Recognition of a TetR-type helix-turn-helix domain by an antibody Fv

The surface covered by this antibody Fv is mostly helical, with an exposed tryptophan among leucines, a neighboring charged patch and a short loop. It belongs to an HTH tetR-type domain-containing protein from Dubosiella newyorkensis. All structures and binding effects described here are computed, not measured.

Target: MTTQSELSREWITQALYELLKTKPFASITNKEITDKAGLSHITIYRLFDSKEEIILKDLKTRIRKSFLKEYHIADLFDFYQSNQELIDCLYQNHLSI

Starting Fv: VH: EVQLVESGGGLVQPGRSLKLSCLASGSIASINVMKWIRQAPGKGLEWVASISRSGKYIYYADTVKGRFTISRDNARNTLYLQMTSLRSEDTALYYCAALREDDDGRISEFWGPGTVVTVSS VL: EIVLTQSPTTMAASPGEKVTLNCLASSSVSYMTWYQQKSGASPKLWIYGTSNLASGVPNRFSGSGSGTSYSLAISSMEAEDVATYYCLHFNPASPSTFGAGTKLELK

Numbering is sequential along each chain. Binder residues carry a VH or VL label, and unlabeled residues belong to the target. Each variant is built on, and compared with, the best design so far, called the incumbent.

The first variant combines VH p.Glu101His and VL p.Phe90Trp. The glutamate touches Leu39, hydrogen-bonds to Ser40 and Thr43 and pairs with Arg46; the phenylalanine rests on Trp11. Predicted engagement of the target wanes sharply. No reliable complex emerges, and neither substitution can be singled out.

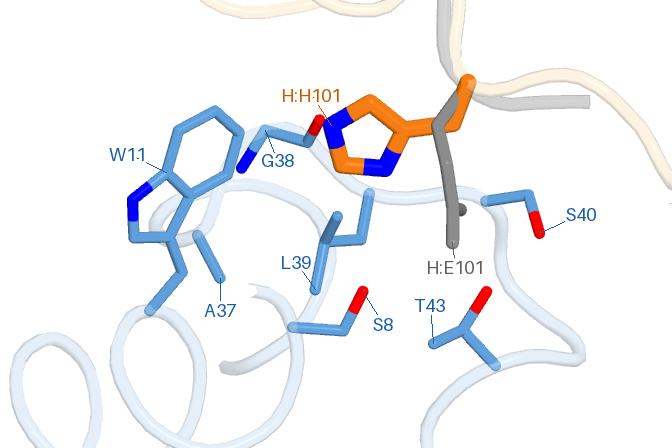
VH p.Glu101His overlaid on the earlier pose near Leu39, Ser40 and Thr43, with the old side chain gray, the new one orange and target residues blue. Only one of the repeated predictions is pictured each time, with dashes for its possible hydrogen bonds; the text goes by what most predictions agree on, which may be fewer bonds.

VH p.Glu101His is next paired with VH p.Tyr57Phe, at a tyrosine lying against Leu19, Asp35 and Lys36. Carrying both, the binder is predicted to attach far less firmly. Its placement is again uncertain. The shared histidine invites suspicion, but has not been tested alone.

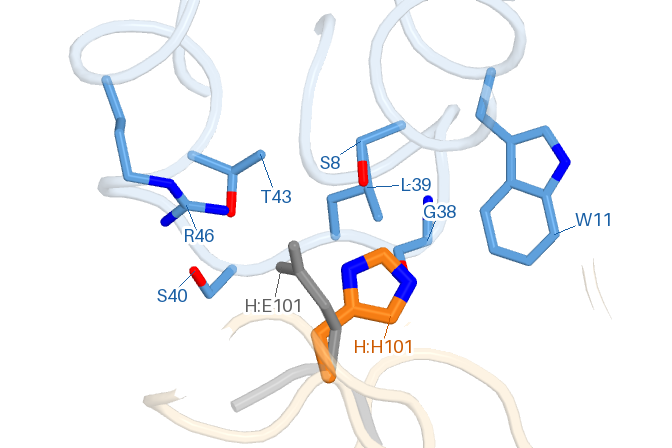
VH p.Glu101His overlaid on the earlier pose near Ser40, Thr43 and Arg46.

VH p.Arg53Tyr, VH p.Leu99Gln and VL p.Ala93Tyr alter, respectively, a residue whose backbone bonds to Asp35, a contact with Trp11, and contacts with Ala15 and Lys36. With these included, the binder is expected to underperform the incumbent. The backbone bond survives and VL Tyr93 reaches Trp11, but VH Gln99 only grazes that indole, which may prefer a nonpolar neighbor.

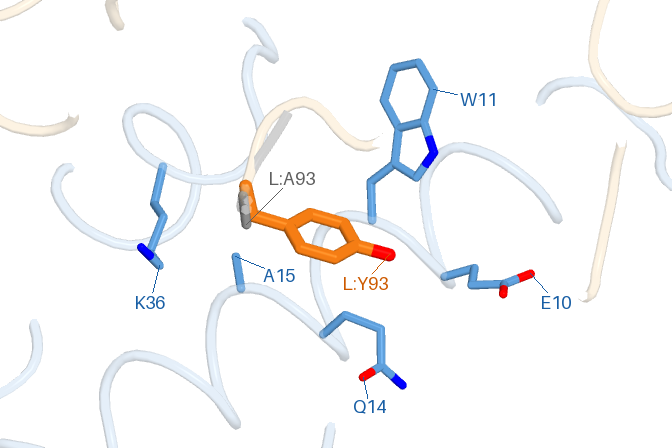
VL p.Ala93Tyr beside Trp11, Gln14 and Lys36.

VH p.Ser52Asn and VH p.Ser54Asn replace two serines bonded to Asp35, while VL p.Tyr31Ala removes a ring that touches Leu7 and bonds to Trp11. One would expect this variant to bind much more weakly. The model finds no convincing arrangement, perhaps because two separate attachment points are disturbed together.

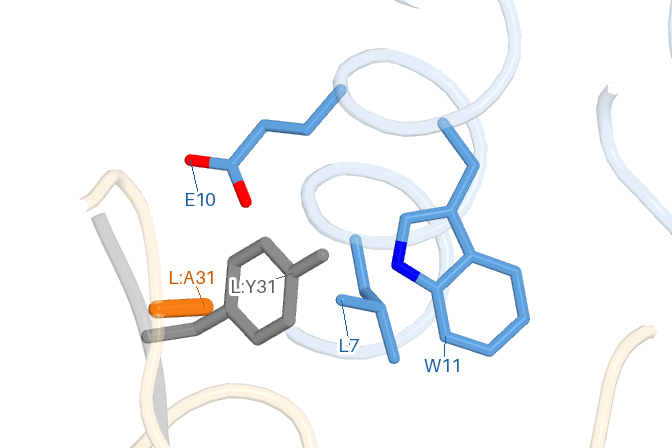
VL p.Tyr31Ala beside Leu7, Glu10 and Trp11.

VH p.Leu99Phe and VH p.Ile107Phe enlarge two CDR-H3 residues, the first resting on Trp11 and the second scarcely reaching it. The pair produces tighter predicted binding and becomes the incumbent. VH Phe99 stays against Trp11, while VH Phe107 spans Leu7, Trp11 and Leu39. Fuller burial of this hydrophobic patch is the likely benefit, though the individual contributions are unresolved.

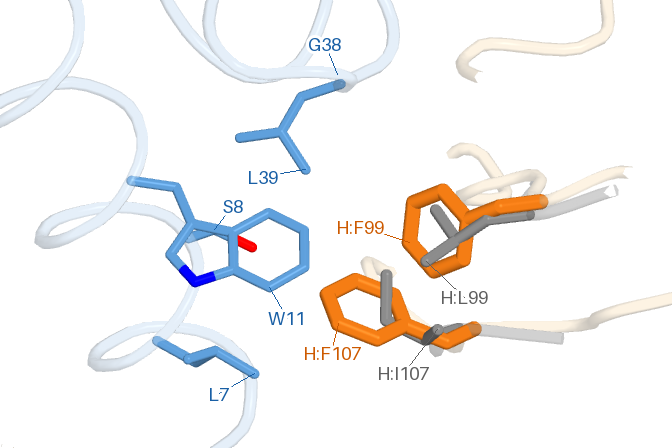
VH p.Leu99Phe and VH p.Ile107Phe beside Leu7, Trp11 and Leu39.

VH p.Ser52Ala removes a hydroxyl bonded to Asp35, and VH p.Tyr57Ile replaces a tyrosine that now also bonds to Glu32. Engagement is predicted to wane. Both hydrogen bonds vanish, VH Ile57 falls short of Leu19, and VH Lys56 loses its salt bridge to Glu32. CDR-H2 probably fits the charged patch less closely.

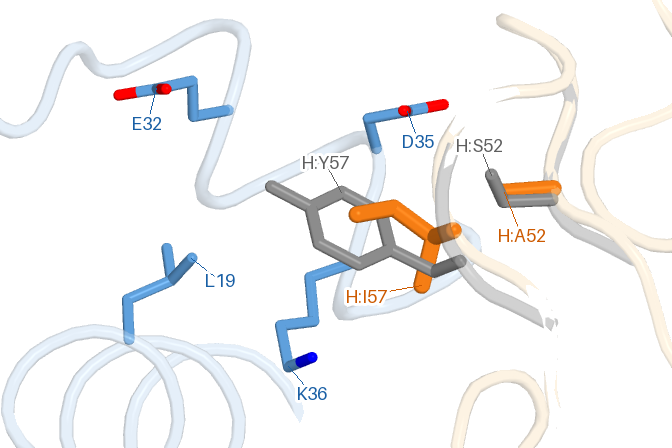
VH p.Ser52Ala and VH p.Tyr57Ile beside Leu19, Glu32, Asp35 and Lys36.

VH p.Asn32Leu replaces an amide bonded to the Leu39 backbone, VH p.Tyr57Glu puts an acid beside Glu32 and Asp35, and VL p.Phe90Leu trims a Trp11 contact. Carrying these, the binder should attach far less firmly, according to the prediction. No dependable structure results; charge repulsion is one possible cause among several.

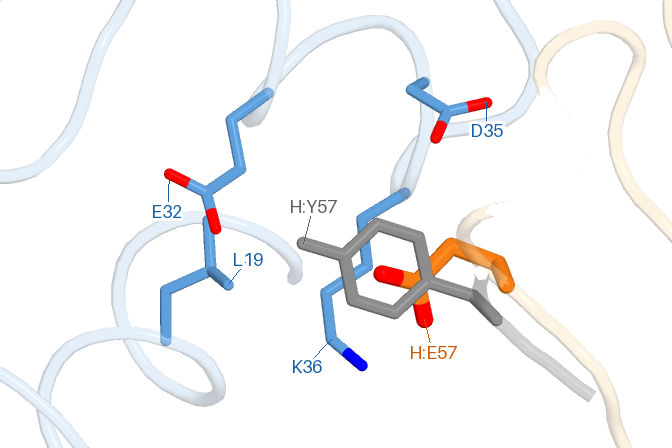
VH p.Tyr57Glu overlaid on the earlier pose near Glu32, Asp35 and Lys36.

VH p.Ser54Lys alone replaces a serine that bonds to Asp35 through both backbone and hydroxyl. With it, the binder is expected to fall far behind the incumbent. The lysine touches Asp35 but makes neither bond, and VH Ser52 lets go as well. Close hydrogen-bond geometry apparently matters more here than an opposite charge.

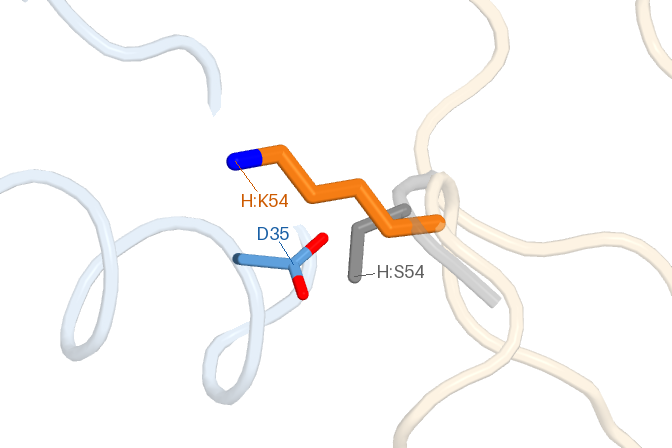
VH p.Ser54Lys beside Asp35.

VH p.Glu101His now appears alone. In this incumbent the glutamate touches Leu39 and bonds to Ser8, Thr43 and the Ser40 backbone, without the Arg46 salt bridge. One would expect the variant to bind more tightly, and it becomes the incumbent. Histidine keeps the Ser40 bond and lies against Leu39 and Thr43, adding no contact that explains the gain. Its earlier setbacks may reflect the accompanying substitutions or the different background.

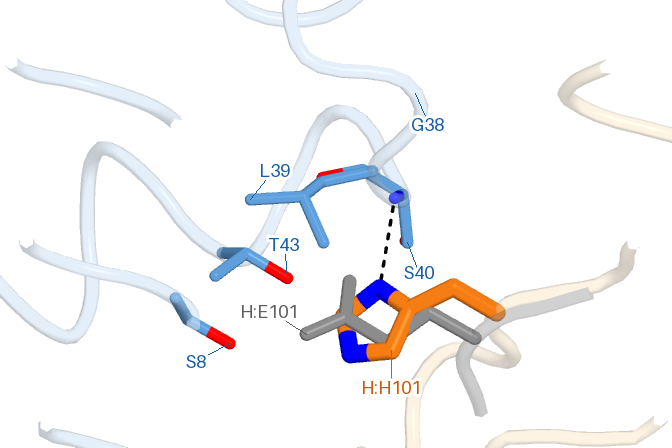
VH p.Glu101His beside Leu39, Ser40 and Thr43.

VH p.Ser54Asn, VH p.Phe99Leu and VL p.Tyr31Ala alter contacts with Asp35, with Trp11, and with Leu7 and Glu10, respectively. Together they produce much looser predicted binding. The complex is poorly defined, as it was when the same asparagine and alanine last appeared together.

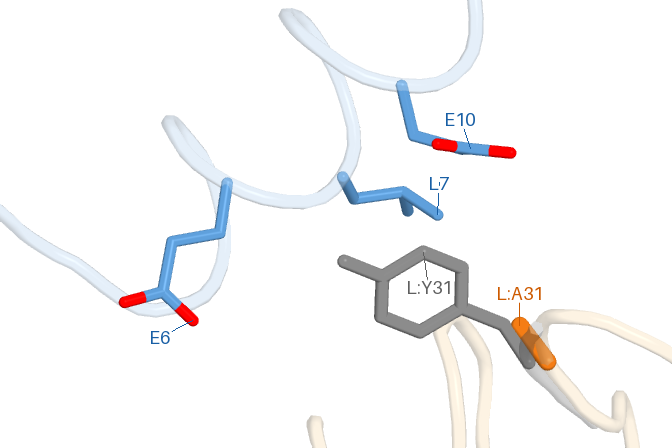
VL p.Tyr31Ala overlaid on the earlier pose near Leu7 and Glu10.

VH p.Tyr57Phe alone removes just the hydroxyl from the ring against Leu19, Asp35 and Lys36. Computed engagement drops steeply, leaving no trustworthy binding mode. The hydroxyl makes no bond to the target in this incumbent, so the contacts do not explain the loss, although its earlier bond to Glu32 suggests a polar role.

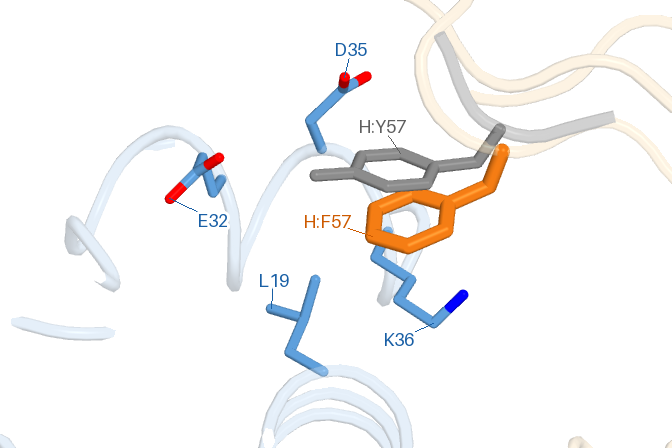
VH p.Tyr57Phe overlaid on the earlier pose near Leu19, Glu32, Asp35 and Lys36.

VH p.Asn32Thr, VH p.Val33Ser and VH p.Ser52Lys replace residues that bond to the Leu39 backbone, brush Gly38 and bond to Asp35, respectively. Carrying all three, the binder is predicted to attach less firmly. VH Thr32 bonds to the Gly38 backbone instead, VH Ser33 makes no lasting contact, and VH Lys52 merely touches Asp35. The missing serine bond plausibly contributes.

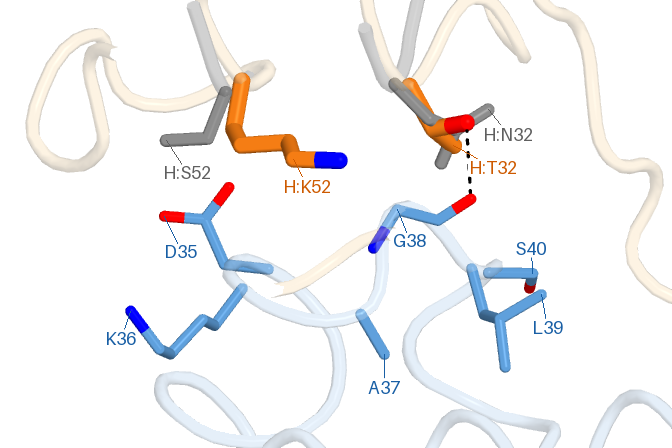
VH p.Asn32Thr and VH p.Ser52Lys beside Asp35, Gly38 and Leu39.

VH p.Tyr59Gln replaces a tyrosine hydrogen-bonded to Lys36. With this substitution, the binder is expected to trail the incumbent badly. It cannot be placed with confidence. Glutamine can also accept a hydrogen bond, so the missing feature may be the ring's size and rigidity.

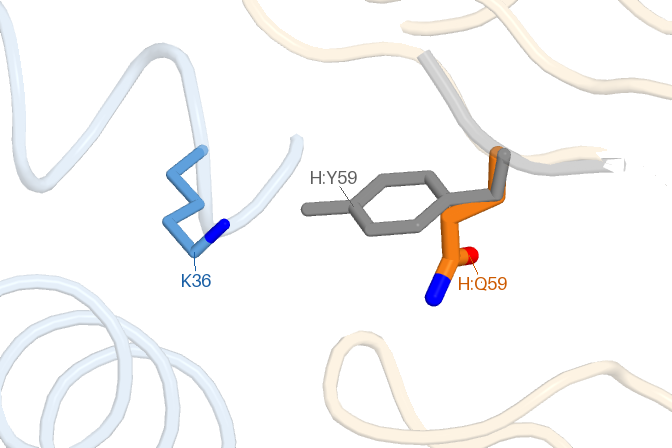
VH p.Tyr59Gln overlaid on the earlier pose near Lys36.

VH p.Ser54His revisits the Asp35 site, alongside VH p.Asp102His and VL p.Ser51Thr, at residues that skim Ser40 and Thr3. One would expect weaker binding. The latter two contacts remain marginal, but VH residues 52 to 54 all lose their bonds to Asp35, suggesting that the imidazole is too bulky for this turn.

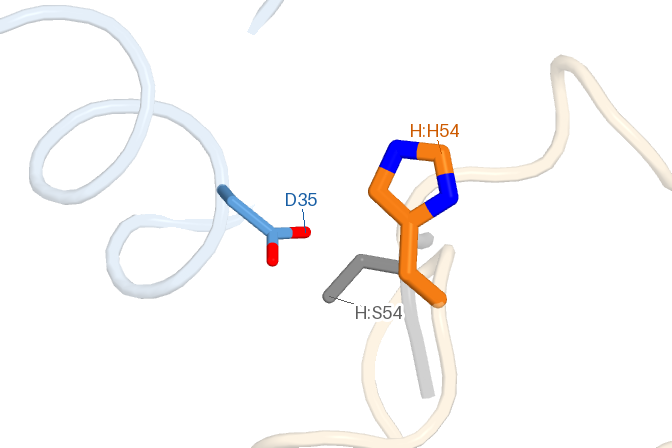
VH p.Ser54His beside Asp35.

VH p.Tyr59Trp, VL p.Ser51Gly and VL p.Phe90Trp alter the Lys36 hydrogen bond, a faint Thr3 contact and a Trp11 contact, respectively. The combination produces tighter predicted binding and becomes the incumbent. VH Trp59 lies against Lys36, VL Trp90 stays on Trp11, and VL Gly51 makes no lasting contact. Nearby, VL Pro92 gains Gln14 and Ala15, while VL Ala93 shifts from Lys36 to Glu18. The larger rings may seat CDR-L3 better, but no substitution is isolated.

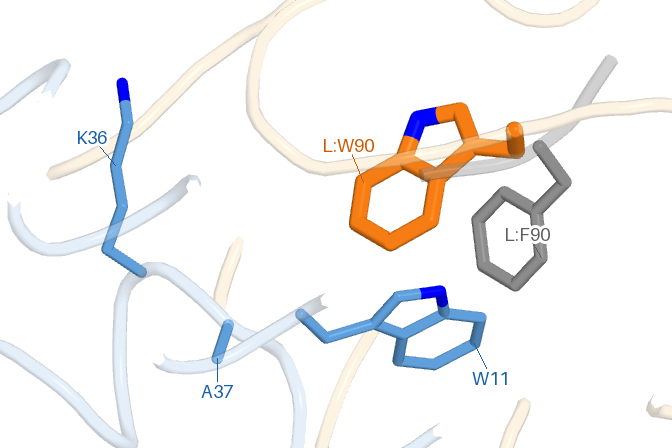
VL p.Phe90Trp beside Trp11, Lys36 and Ala37.

VL p.Gly49Trp enlarges a residue that hardly meets Leu7, and VL p.Ala93Gly removes a methyl resting on Glu18. Predicted engagement persists essentially unchanged, and the incumbent stays. VL Trp49 reaches Gln4, Leu7, Ser8, Trp11 and Leu39, but VH Phe99 loses Trp11, VH Phe107 loses both leucines, and VL Gly93 only grazes Glu18. The new ring seems to compete for surface already covered.

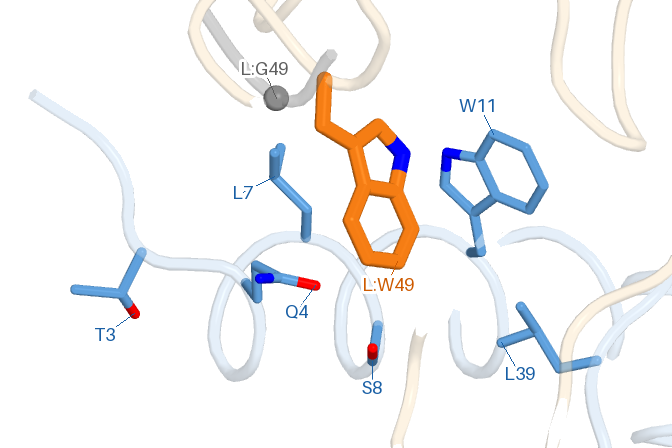
VL p.Gly49Trp beside Leu7, Trp11 and Leu39.

VH p.Phe99Leu and VL p.Ala93Pro alter contacts with Trp11 and Glu18, respectively. Carrying both, the binder is predicted to attach far less firmly. VH Leu99 makes no lasting contact, VL Pro93 turns to Lys36, and the recent gains at VH Trp59 and VL Pro92 disappear. Reduced cover of Trp11 and a reshaped CDR-L3 may both contribute.

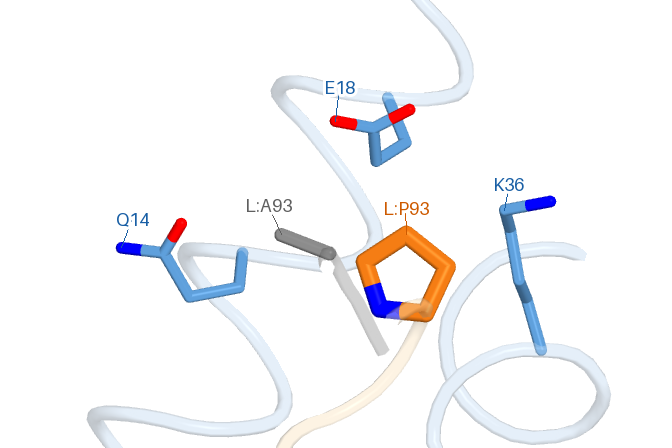
VL p.Ala93Pro beside Gln14, Glu18 and Lys36.

VH p.Ser52Thr alters an Asp35 partner, VH p.His101Lys replaces the ring against Leu39 and Thr43, and VH p.Asp103Pro replaces a residue that touches Ile42 and bonds to Ser40 and Arg46. With these included, the binder is expected to underperform the incumbent by a wide margin. No credible complex is found. Proline may distort CDR-H3 and lysine may be repelled by Arg46, but the effects are inseparable.

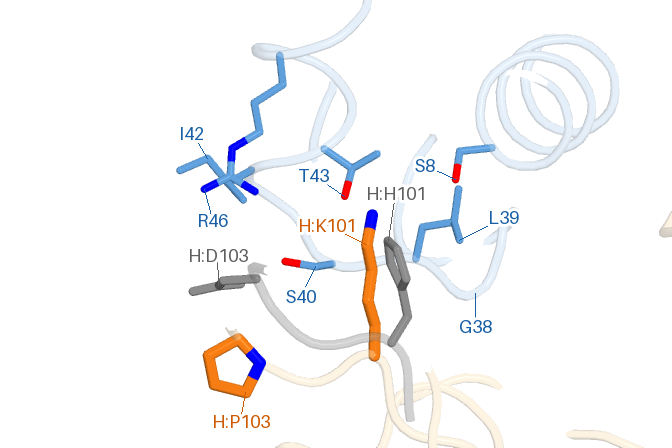
VH p.His101Lys and VH p.Asp103Pro overlaid on the earlier pose near Ser40, Ile42, Thr43 and Arg46.

The best design therefore carries VH p.Tyr59Trp, p.Leu99Phe, p.Glu101His and p.Ile107Phe, with VL p.Ser51Gly and p.Phe90Trp. Its interface is modelled with confidence, and it is predicted to bind far better than the starting Fv.

Final Fv: VH: EVQLVESGGGLVQPGRSLKLSCLASGSIASINVMKWIRQAPGKGLEWVASISRSGKYIWYADTVKGRFTISRDNARNTLYLQMTSLRSEDTALYYCAAFRHDDDGRFSEFWGPGTVVTVSS VL: EIVLTQSPTTMAASPGEKVTLNCLASSSVSYMTWYQQKSGASPKLWIYGTGNLASGVPNRFSGSGSGTSYSLAISSMEAEDVATYYCLHWNPASPSTFGAGTKLELK

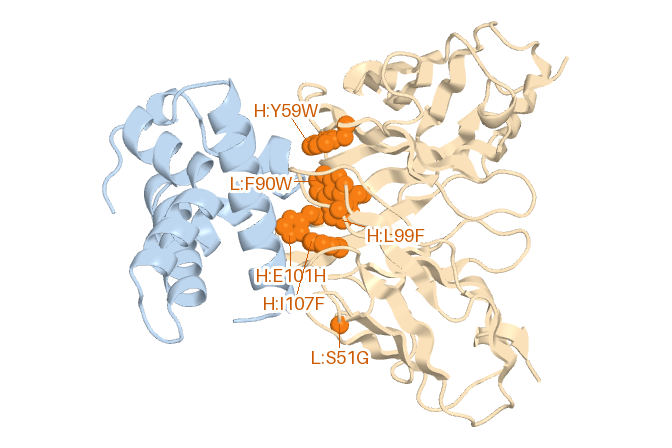
The whole final complex, with the target pale blue, the binder pale orange and side chains that differ from the start as orange spheres.

The predictions favor aromatic cover for Trp11 and its neighbors Leu7 and Leu39, supplied by VH Phe99, VH Phe107, VL Tyr31 and VL Trp90. At Asp35 they favor the small hydroxyl side chains of VH Ser52 and VH Ser54, and around Lys36 a tyrosine at VH 57 and a large aromatic at VH 59. The Gly38 to Ser40 loop offers hydrogen bonds to VH Asn32, VH His101 and VH Asp103, with histidine preferred over glutamate once the two VH phenylalanines are present. They argue against bulky residues at the Asp35 serines, even positively charged ones, and against removing the VH Tyr57 hydroxyl or the ring at VH 59. Further bulk over the hydrophobic patch brings no predicted gain when it displaces existing contacts.